Researcher: The target is the Immunity protein 43 domain-containing protein from Capnocytophaga: MVNMDIYQLTDDFAYKTFTIIGEKVEYITLNGQPLIGSWKEKQGEVYKNYDNKGKRDGFDARICGGLFVMEKEKAILFVQRTNVKAELLPFKIINVKKDFVFINILNIVKSINFEGISPIKLGELTRNNDLYFYEEAGENILFRDALYTNMLYCTKELENIINELDIKGLALKKVGKVAPLPVFPKERNIFNR

The starting binder is a nanobody, numbered sequentially along its chain: EVQLLESGGGEVQPGGSLRLSCAASGFTLSDYYMSWYRQAPGKQREWVSYITKSGSTTYAESVKGRFTISRDNAKNTLYLQMSSLRAEDTAVYYCAKIDGRDDEYVVGKIKLVWGQGTLVTVKP

The predicted pose of the binder on its target:
Amino acid sequence: MVNMDIYQLTDDFAYKTFTIIGEKVEYITLNGQPLIGSWKEKQGEVYKNYDNKGKRDGFDARICGGLFVMEKEKAILFVQRTNVKAELLPFKIINVKKDFVFINILNIVKSINFEGISPIKLGELTRNNDLYFYEEAGENILFRDALYTNMLYCTKELENIINELDIKGLALKKVGKVAPLPVFPKERNIFNR
Amino acid sequence: EVQLLESGGGEVQPGGSLRLSCAASGFTLSDYYMSWYRQAPGKQREWVSYITKSGSTTYAESVKGRFTISRDNAKNTLYLQMSSLRAEDTAVYYCAKIDGRDDEYVVGKIKLVWGQGTLVTVKP
Repeated sequence: MVNMDIYQLTDDFAYKTFTIIGEKVEYITLNGQPLIGSWKEKQGEVYKNYDNKGKRDGFDARICGGLFVMEKEKAILFVQRTNVKAELLPFKIINVKKDFVFINILNIVKSINFEGISPIKLGELTRNNDLYFYEEAGENILFRDALYTNMLYCTKELENIINELDIKGLALKKVGKVAPLPVFPKERNIFNR
Repeated sequence: EVQLLESGGGEVQPGGSLRLSCAASGFTLSDYYMSWYRQAPGKQREWVSYITKSGSTTYAESVKGRFTISRDNAKNTLYLQMSSLRAEDTAVYYCAKIDGRDDEYVVGKIKLVWGQGTLVTVKP
């Protein structure tokens, strides 16, 4: 049994971020459901508000609340290197020179083990970054889980790819490991104090 | 028909240099993302370097600073200049074209089209 750590792909908060712009912008949801058949190019801009003061310009990629975007040339290499199934969907950030795409990762894996535990205990494990994954998780560099389809999970190998491709703006947060689900005490302990 | 033909491999002493070439036919090399991979005996094929359509380059950490990818668009040829060669660089080197569509959308996995390979041997 391999005790491999599993991470969530997230933002490097040292970098500025973007917002979606437009007259009537609907919520965009990247969750592994195909969007290519109805996609129209979206527009965004780098935030100018005081919350970005002192933060670095020049991100190549962001997660931004589930809005996974990447500079187009790096996105193509990223998808090739990670061997994921993806849609690269047109996106323009109007106040930067780089061309971007949304990356809708399509591979969904039933990888989080929650058999025999309550939703409350599962919520606790999730909040504490203590999830238990099946071995199938470790077989994927980057993936979505069937339980949390809006999240992007990965192995440490993704960090090597990010570094080799010089992709700025992303970080990895450990959220669990490939391991058997342990036997927990009876869930009377879910009662908060 | 798309073809990639590598050449320039050979035997070299440690610390030596070689330049590999990849002659492309059936497509315009500068319209595509191009790469080098290598495969040592008994090991999996590993990525070495990319050059993008815009000419940006990236390298595997193990070769960074020692290898340089480049292209000559007039000759439709990709190059890998290798220097400071080590025993662990011994491998068959492959040129590869990223077979991605670049019109509006990319759907699915992005595949590679491979050349035949050229052998580089670094003597102990």

Modeller: All structures and binding changes here come from a computational model of the interface, not from measurement.

Researcher: Does mutating the binder's Lys53 to Glu make it less effective at binding the target?

Modeller: Yes, it is predicted to be far less effective. Lys53, in CDR2, only grazes the target's Glu73, and with Glu there the binder has no reliable placement. Replacing a positive charge with a negative one beside an acidic residue plausibly causes repulsion. The starting design remains the reference, the one each mutation builds on and is compared with.

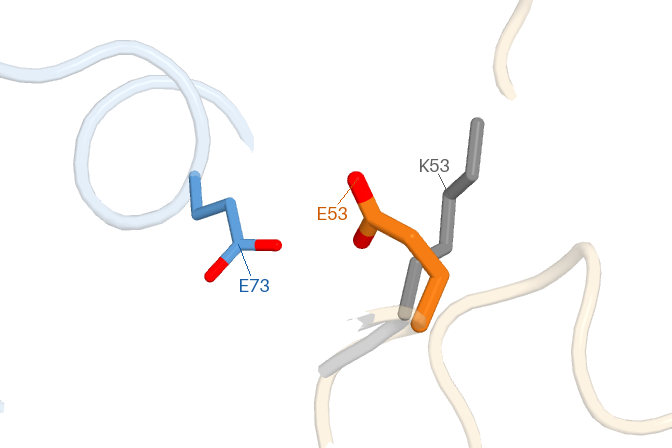
Lys53 to Glu laid onto the earlier pose near target Glu73, with the old side chain gray, the new one orange and the target blue. In every panel, a dashed line is a polar contact in that particular model; the discussion ignores those that don't recur across predictions.

Researcher: Is it true that Tyr105 to Ser would leave binding unaffected?

Modeller: No, predicted binding drops sharply. This CDR3 tyrosine rests against the target's Ile36 and Pro90 and hydrogen bonds to the backbone of its Trp39. The Ser design yields no convincing complex, probably because so short a side chain can neither cover that nonpolar surface nor reach the backbone. Tyr105 stays.

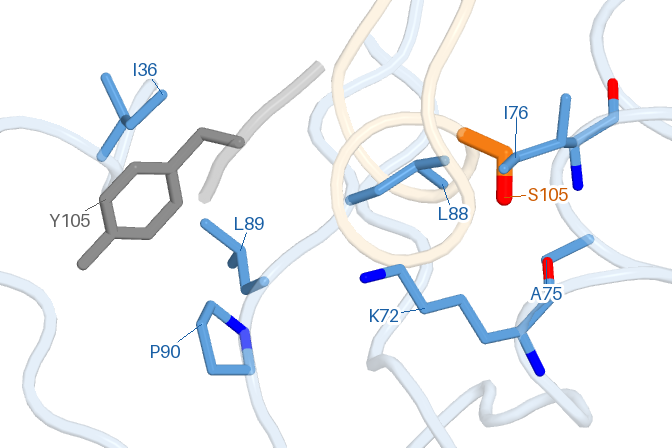
Tyr105 to Ser laid onto the earlier pose, with target residues including Ile36, Leu88 and Pro90.

Researcher: Does Asp103 to Phe help or hurt?

Modeller: It helps, in the prediction. Asp103, in CDR3, has no consistent contact, whereas Phe lies against Ile76 on a target helix, which suggests that a hydrophobic ring suits this spot. The binder's Ile98 also meets target Gln80, and its Tyr105 gains a backbone hydrogen bond with target Leu88. This design becomes the reference.

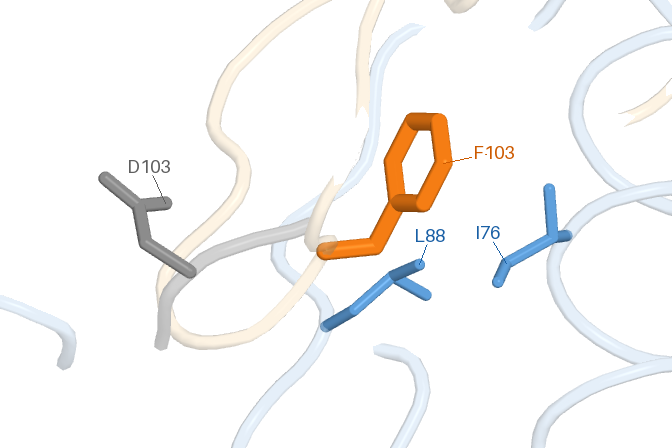
Asp103 to Phe, with the old binder laid onto the new pose beside target Ile76 and Leu88.

Researcher: Suppose the mutation is Tyr50 to Thr. What happens to binding?

Modeller: Computed binding decreases greatly. Tyr50, in CDR2, touches the target's Leu77, Arg81 and Leu165 and hydrogen bonds to its Gln80; Thr keeps only Leu77. Although binder Tyr33 picks up that leucine too, binder Ser54 loses its backbone bond to target Glu73, and Tyr105 loses its packing against target Trp39 and its bond to Leu88. Thr may therefore unsettle the wider interface, and it is not kept.

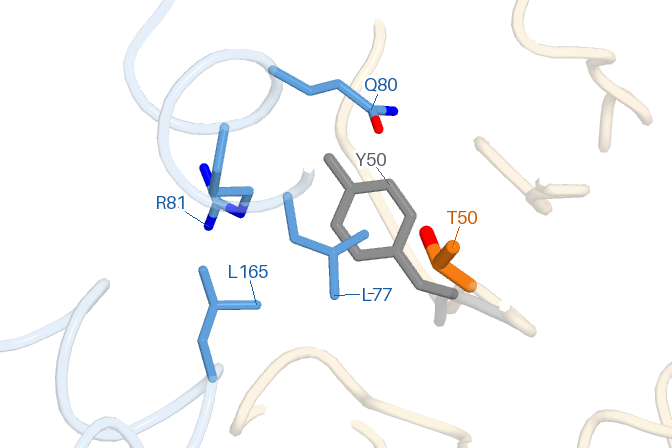
Tyr50 to Thr, with target Leu77, Gln80, Arg81 and Leu165.

Researcher: Would Tyr33 to Phe together with Glu104 to Phe be a step backward?

Modeller: Yes, modelled binding worsens. In CDR1, Phe33 keeps the tyrosine's contacts with target Glu73 and Ile76 and adds Leu77. In CDR3, Glu104's salt bridge to target Lys72 gives way to a ring that merely brushes Lys72, Leu88 and Pro90. The binder's Thr58, Glu61 and Tyr105 also lose contacts. The missing salt bridge could matter, but the two mutations cannot be judged separately, and neither is carried forward.

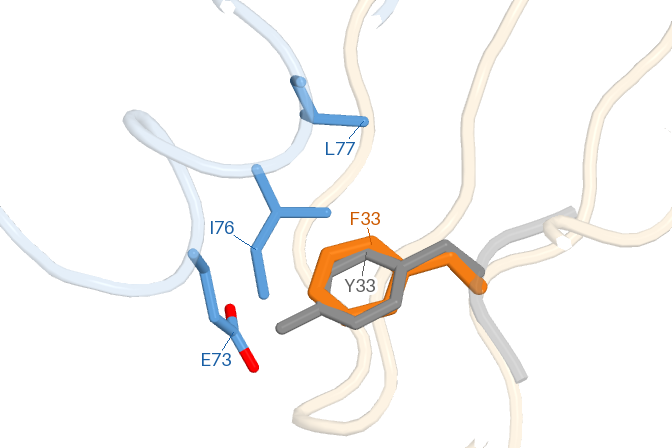
Tyr33 to Phe, with target Glu73, Ile76 and Leu77.

Researcher: Is Gly108 to Arg, combined with Leu112 to Gly, likely to hurt the interaction?

Modeller: Yes, it is expected to hurt badly. In the reference's CDR3, Gly108 bonds backbone to backbone with Ala86 on a target strand, and Leu112 leans on target Gln80. The mutated binder finds no dependable position. Arg may crowd the strand, while Gly removes packing and could loosen the loop; either or both could be responsible. The reference stands.

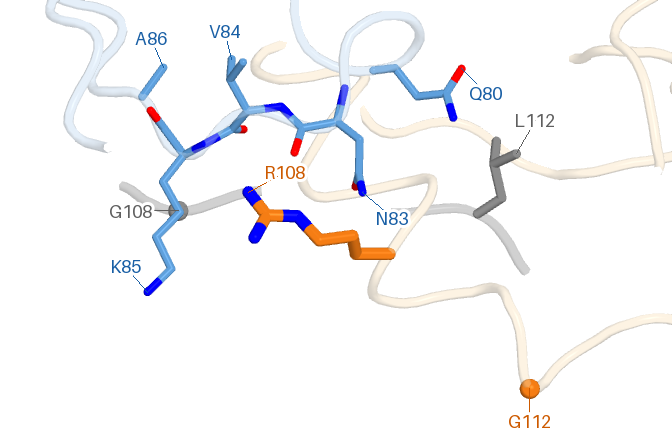
Gly108 to Arg and Leu112 to Gly laid onto the earlier pose, with target Gln80, Asn83, Val84, Lys85 and Ala86.

Researcher: Does Ser56 to Tyr render the binder less effective?

Modeller: Yes, much less effective, according to the model. Ser56 sits in CDR2, just within reach of target Glu73, and with Tyr no trustworthy complex emerges. The ring may lack room, but so faint a contact does not explain so large a loss. Ser56 is retained.

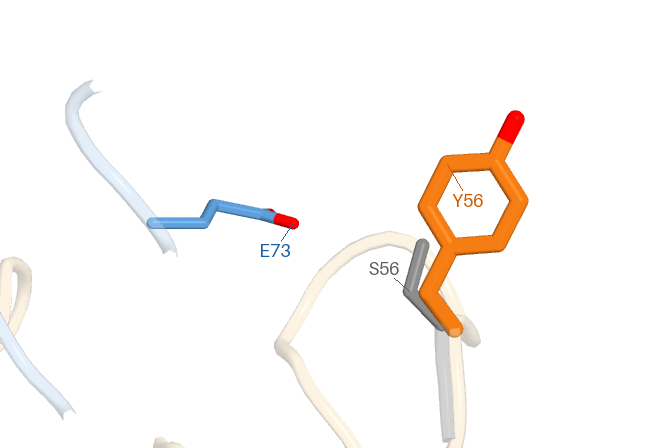
Ser56 to Tyr laid onto the earlier pose, beside target Glu73.

Researcher: Would Gly108 to Phe, on its own, leave binding unaffected?

Modeller: No, binding is predicted to fall steeply. Glycine pairs with the backbone of target Ala86, whereas Phe leaves the binder's placement uncertain. With Leu112 untouched, a change at 108 alone is enough to do harm. The likely reason is that the two backbones approach too closely to admit a bulky side chain. Gly108 stays.

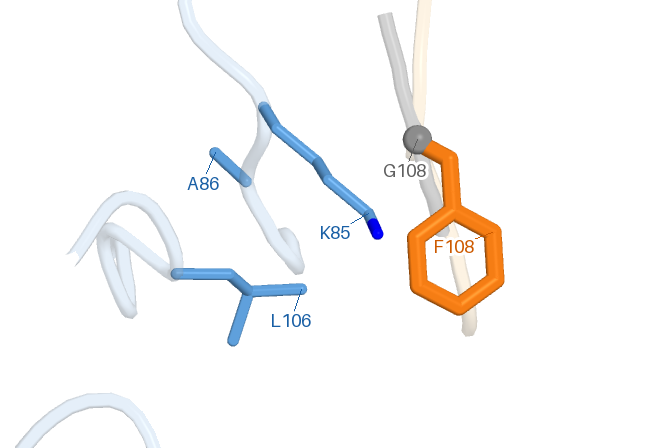
Gly108 to Phe, with the target's Lys85, Ala86 and Leu106.

Researcher: Does Tyr105 to Pro help or hurt?

Modeller: It hurts predicted binding. Pro still touches target Ile36 but gives up Trp39, Pro90 and the backbone bond with Leu88, and binder Ile98 leaves target Gln80. Proline lacks both a broad aromatic face and a backbone NH, which may account for this. Its remaining nonpolar contact could be why it fares less badly than Ser. The reference is unchanged.

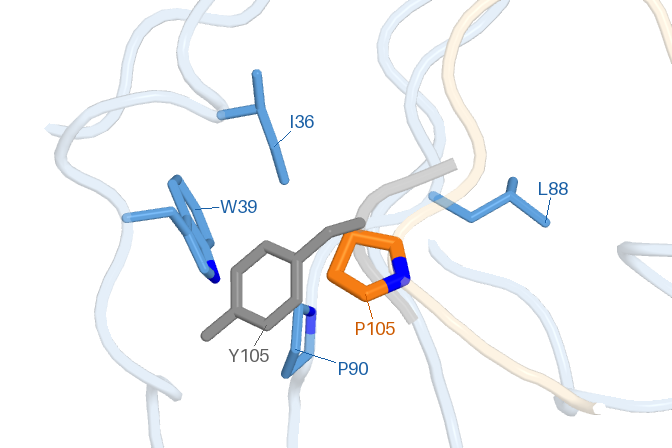
Tyr105 to Pro, with target Ile36, Trp39, Leu88 and Pro90.

Researcher: What happens to binding with Thr52 to Phe?

Modeller: It decreases a great deal in the model. Thr52, in CDR2, both touches and hydrogen bonds to target Glu73. Phe spreads across Glu73, Lys74 and Leu77 but has no hydroxyl for that bond. The binder's Thr58, Glu61 and Ile98 also lose their respective contacts with target Leu165, Glu164 and Gln80. A small polar partner seems to suit Glu73 better, and Thr52 is kept.

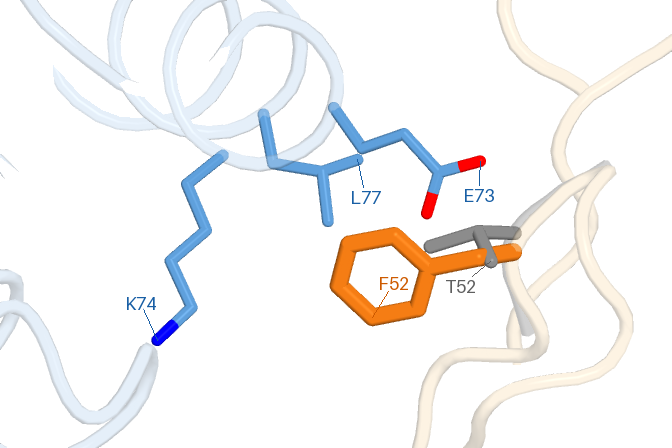
Thr52 to Phe, with target Glu73, Lys74 and Leu77.

Researcher: Would Ile110 to Thr be a step backward for this binder?

Modeller: Yes, computed binding worsens severely. Ile110, in CDR3, nestles against Ile76, Val79 and Gln80 of the target helix, while Thr reaches only Gln80. Binder Tyr33 gains target Leu77, but Phe103 comes off target Ile76, and Tyr105 loses its Trp39 packing and Leu88 bond. The smaller, more polar residue apparently underfills a hydrophobic site that steadies the loop. Ile110 remains.

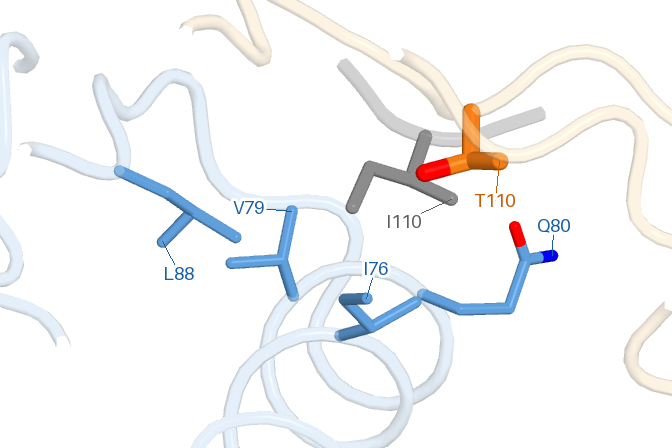
Ile110 to Thr, with target Ile76, Val79, Gln80 and Leu88.

Researcher: Is Ile110 to Lys likely to hurt the interaction?

Modeller: Yes, the prediction is that it hurts, though less than Thr. Lys trades isoleucine's packing for a backbone hydrogen bond to target Gln80. Binder Phe103 gains target Lys72 and Val107 bonds with target Ala86, but Tyr37 and Tyr50 lose their bonds to Gln80, as does Glu61 to target Glu164. A flexible, charged chain seems a poor substitute on this nonpolar patch, so the reference holds.

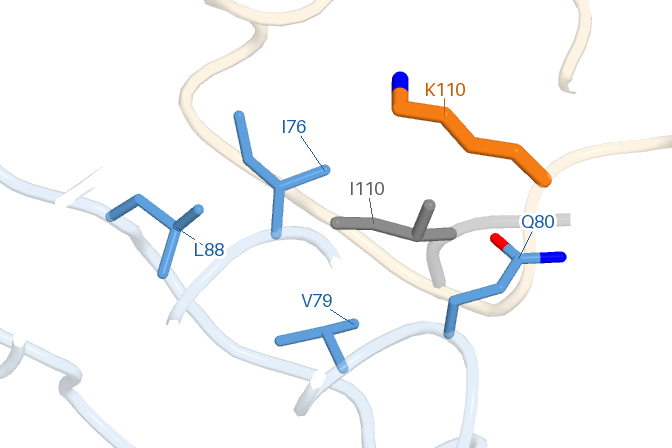
Ile110 to Lys, with target Ile76, Val79, Gln80 and Leu88.

Researcher: Does Tyr50 to Ser make the binder less effective?

Modeller: No, it is predicted to be more effective. Like Thr, Ser keeps target Leu77 and gives up Gln80, Arg81 and Leu165, while binder Tyr33 gains Leu77. This time, however, nothing is lost elsewhere. Perhaps unbranched Ser fits where branched Thr disturbs its neighbours, though the contacts do not explain why it beats Tyr. The reference now carries Ser50 and Phe103.

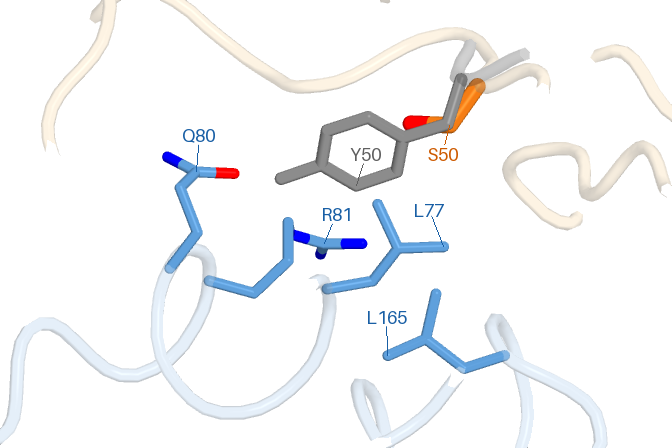
Tyr50 to Ser, with target Leu77, Gln80, Arg81 and Leu165.

Researcher: Is it true that Ile110 to Trp would leave binding unaffected?

Modeller: No, modelled binding drops heavily. Ile fits against target Ile76, Val79 and Gln80, but the Trp design cannot be placed with any certainty. Its double ring is probably too large. Taken with Thr and Lys, this suggests that the site needs both hydrophobicity and a particular size. Ile110 stays.

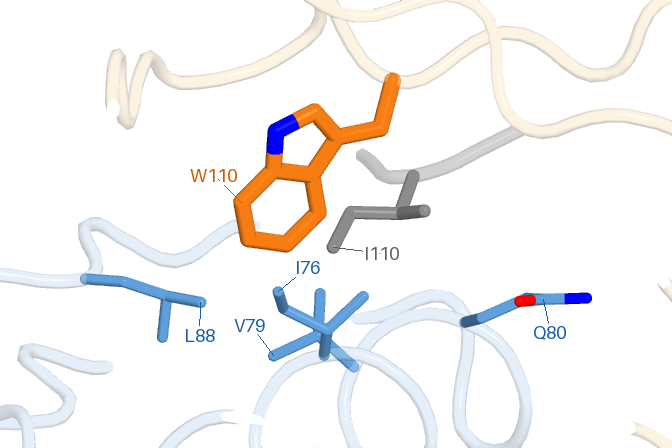
Ile110 to Trp, with target Ile76, Val79, Gln80 and Leu88.

Researcher: Do Thr58 to Tyr and Val106 to Phe together help or hurt?

Modeller: They help predicted binding greatly. In CDR2, Thr58 touches only target Leu165, while Tyr extends to Lys74 and Leu77 as well. In CDR3, Phe106 keeps valine's packing and backbone bond with target Leu88. Binder Val107 gains target Glu87, although Trp47 loses target Leu165 and Glu104 comes near the like charge of target Glu41. Broader aromatic packing may outweigh those costs, but neither mutation can be credited alone. Both enter the reference.

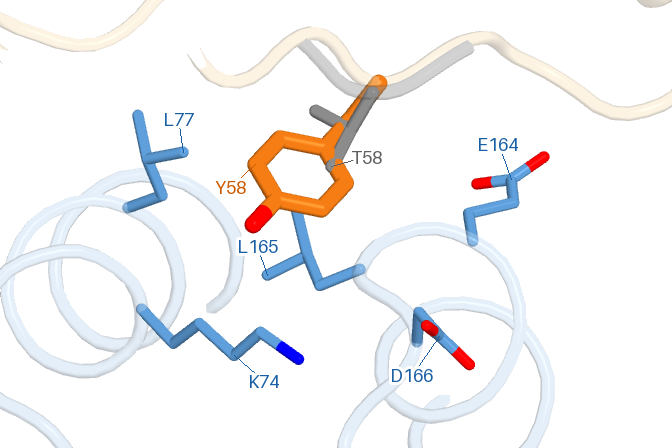
Thr58 to Tyr, with target Lys74, Leu77, Glu164, Leu165 and Asp166.

Researcher: Which design ranks best overall?

Modeller: The one combining Tyr50 to Ser, Thr58 to Tyr, Asp103 to Phe and Val106 to Phe. Its interface is modelled with confidence, and it is predicted to bind far better than the start.

Its sequence is: EVQLLESGGGEVQPGGSLRLSCAASGFTLSDYYMSWYRQAPGKQREWVSSITKSGSTYYAESVKGRFTISRDNAKNTLYLQMSSLRAEDTAVYYCAKIDGRDFEYFVGKIKLVWGQGTLVTVKP

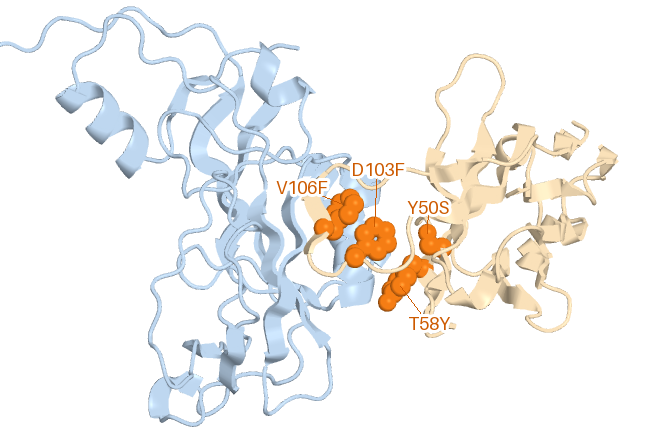
The whole final complex, with the target pale blue, the binder pale orange and side chains that differ from the start as orange spheres.

Researcher: What does this target want from a binder?

Modeller: The predictions favor a CDR3 that pairs its backbone with the target strand at Ala86 and Leu88 and covers the nonpolar surface nearby. On the binder, that means Gly at 108, Tyr at 105 against target Ile36, Trp39 and Pro90, and both a medium-sized hydrophobic Ile at 110 and Phe at 103 against the helix around target Ile76.

In CDR2, they favor small hydroxyl-bearing residues: Thr52 bonding to target Glu73, and Ser50, specifically, beside target Leu77. Aromatic rings at binder positions 58 and 106 are favored as a pair.

They disfavor bulk at binder positions 52, 56 and 108, a negative charge at 53, Thr at 50, loss of the aromatic ring at 105, and polar, charged or oversized residues at 110.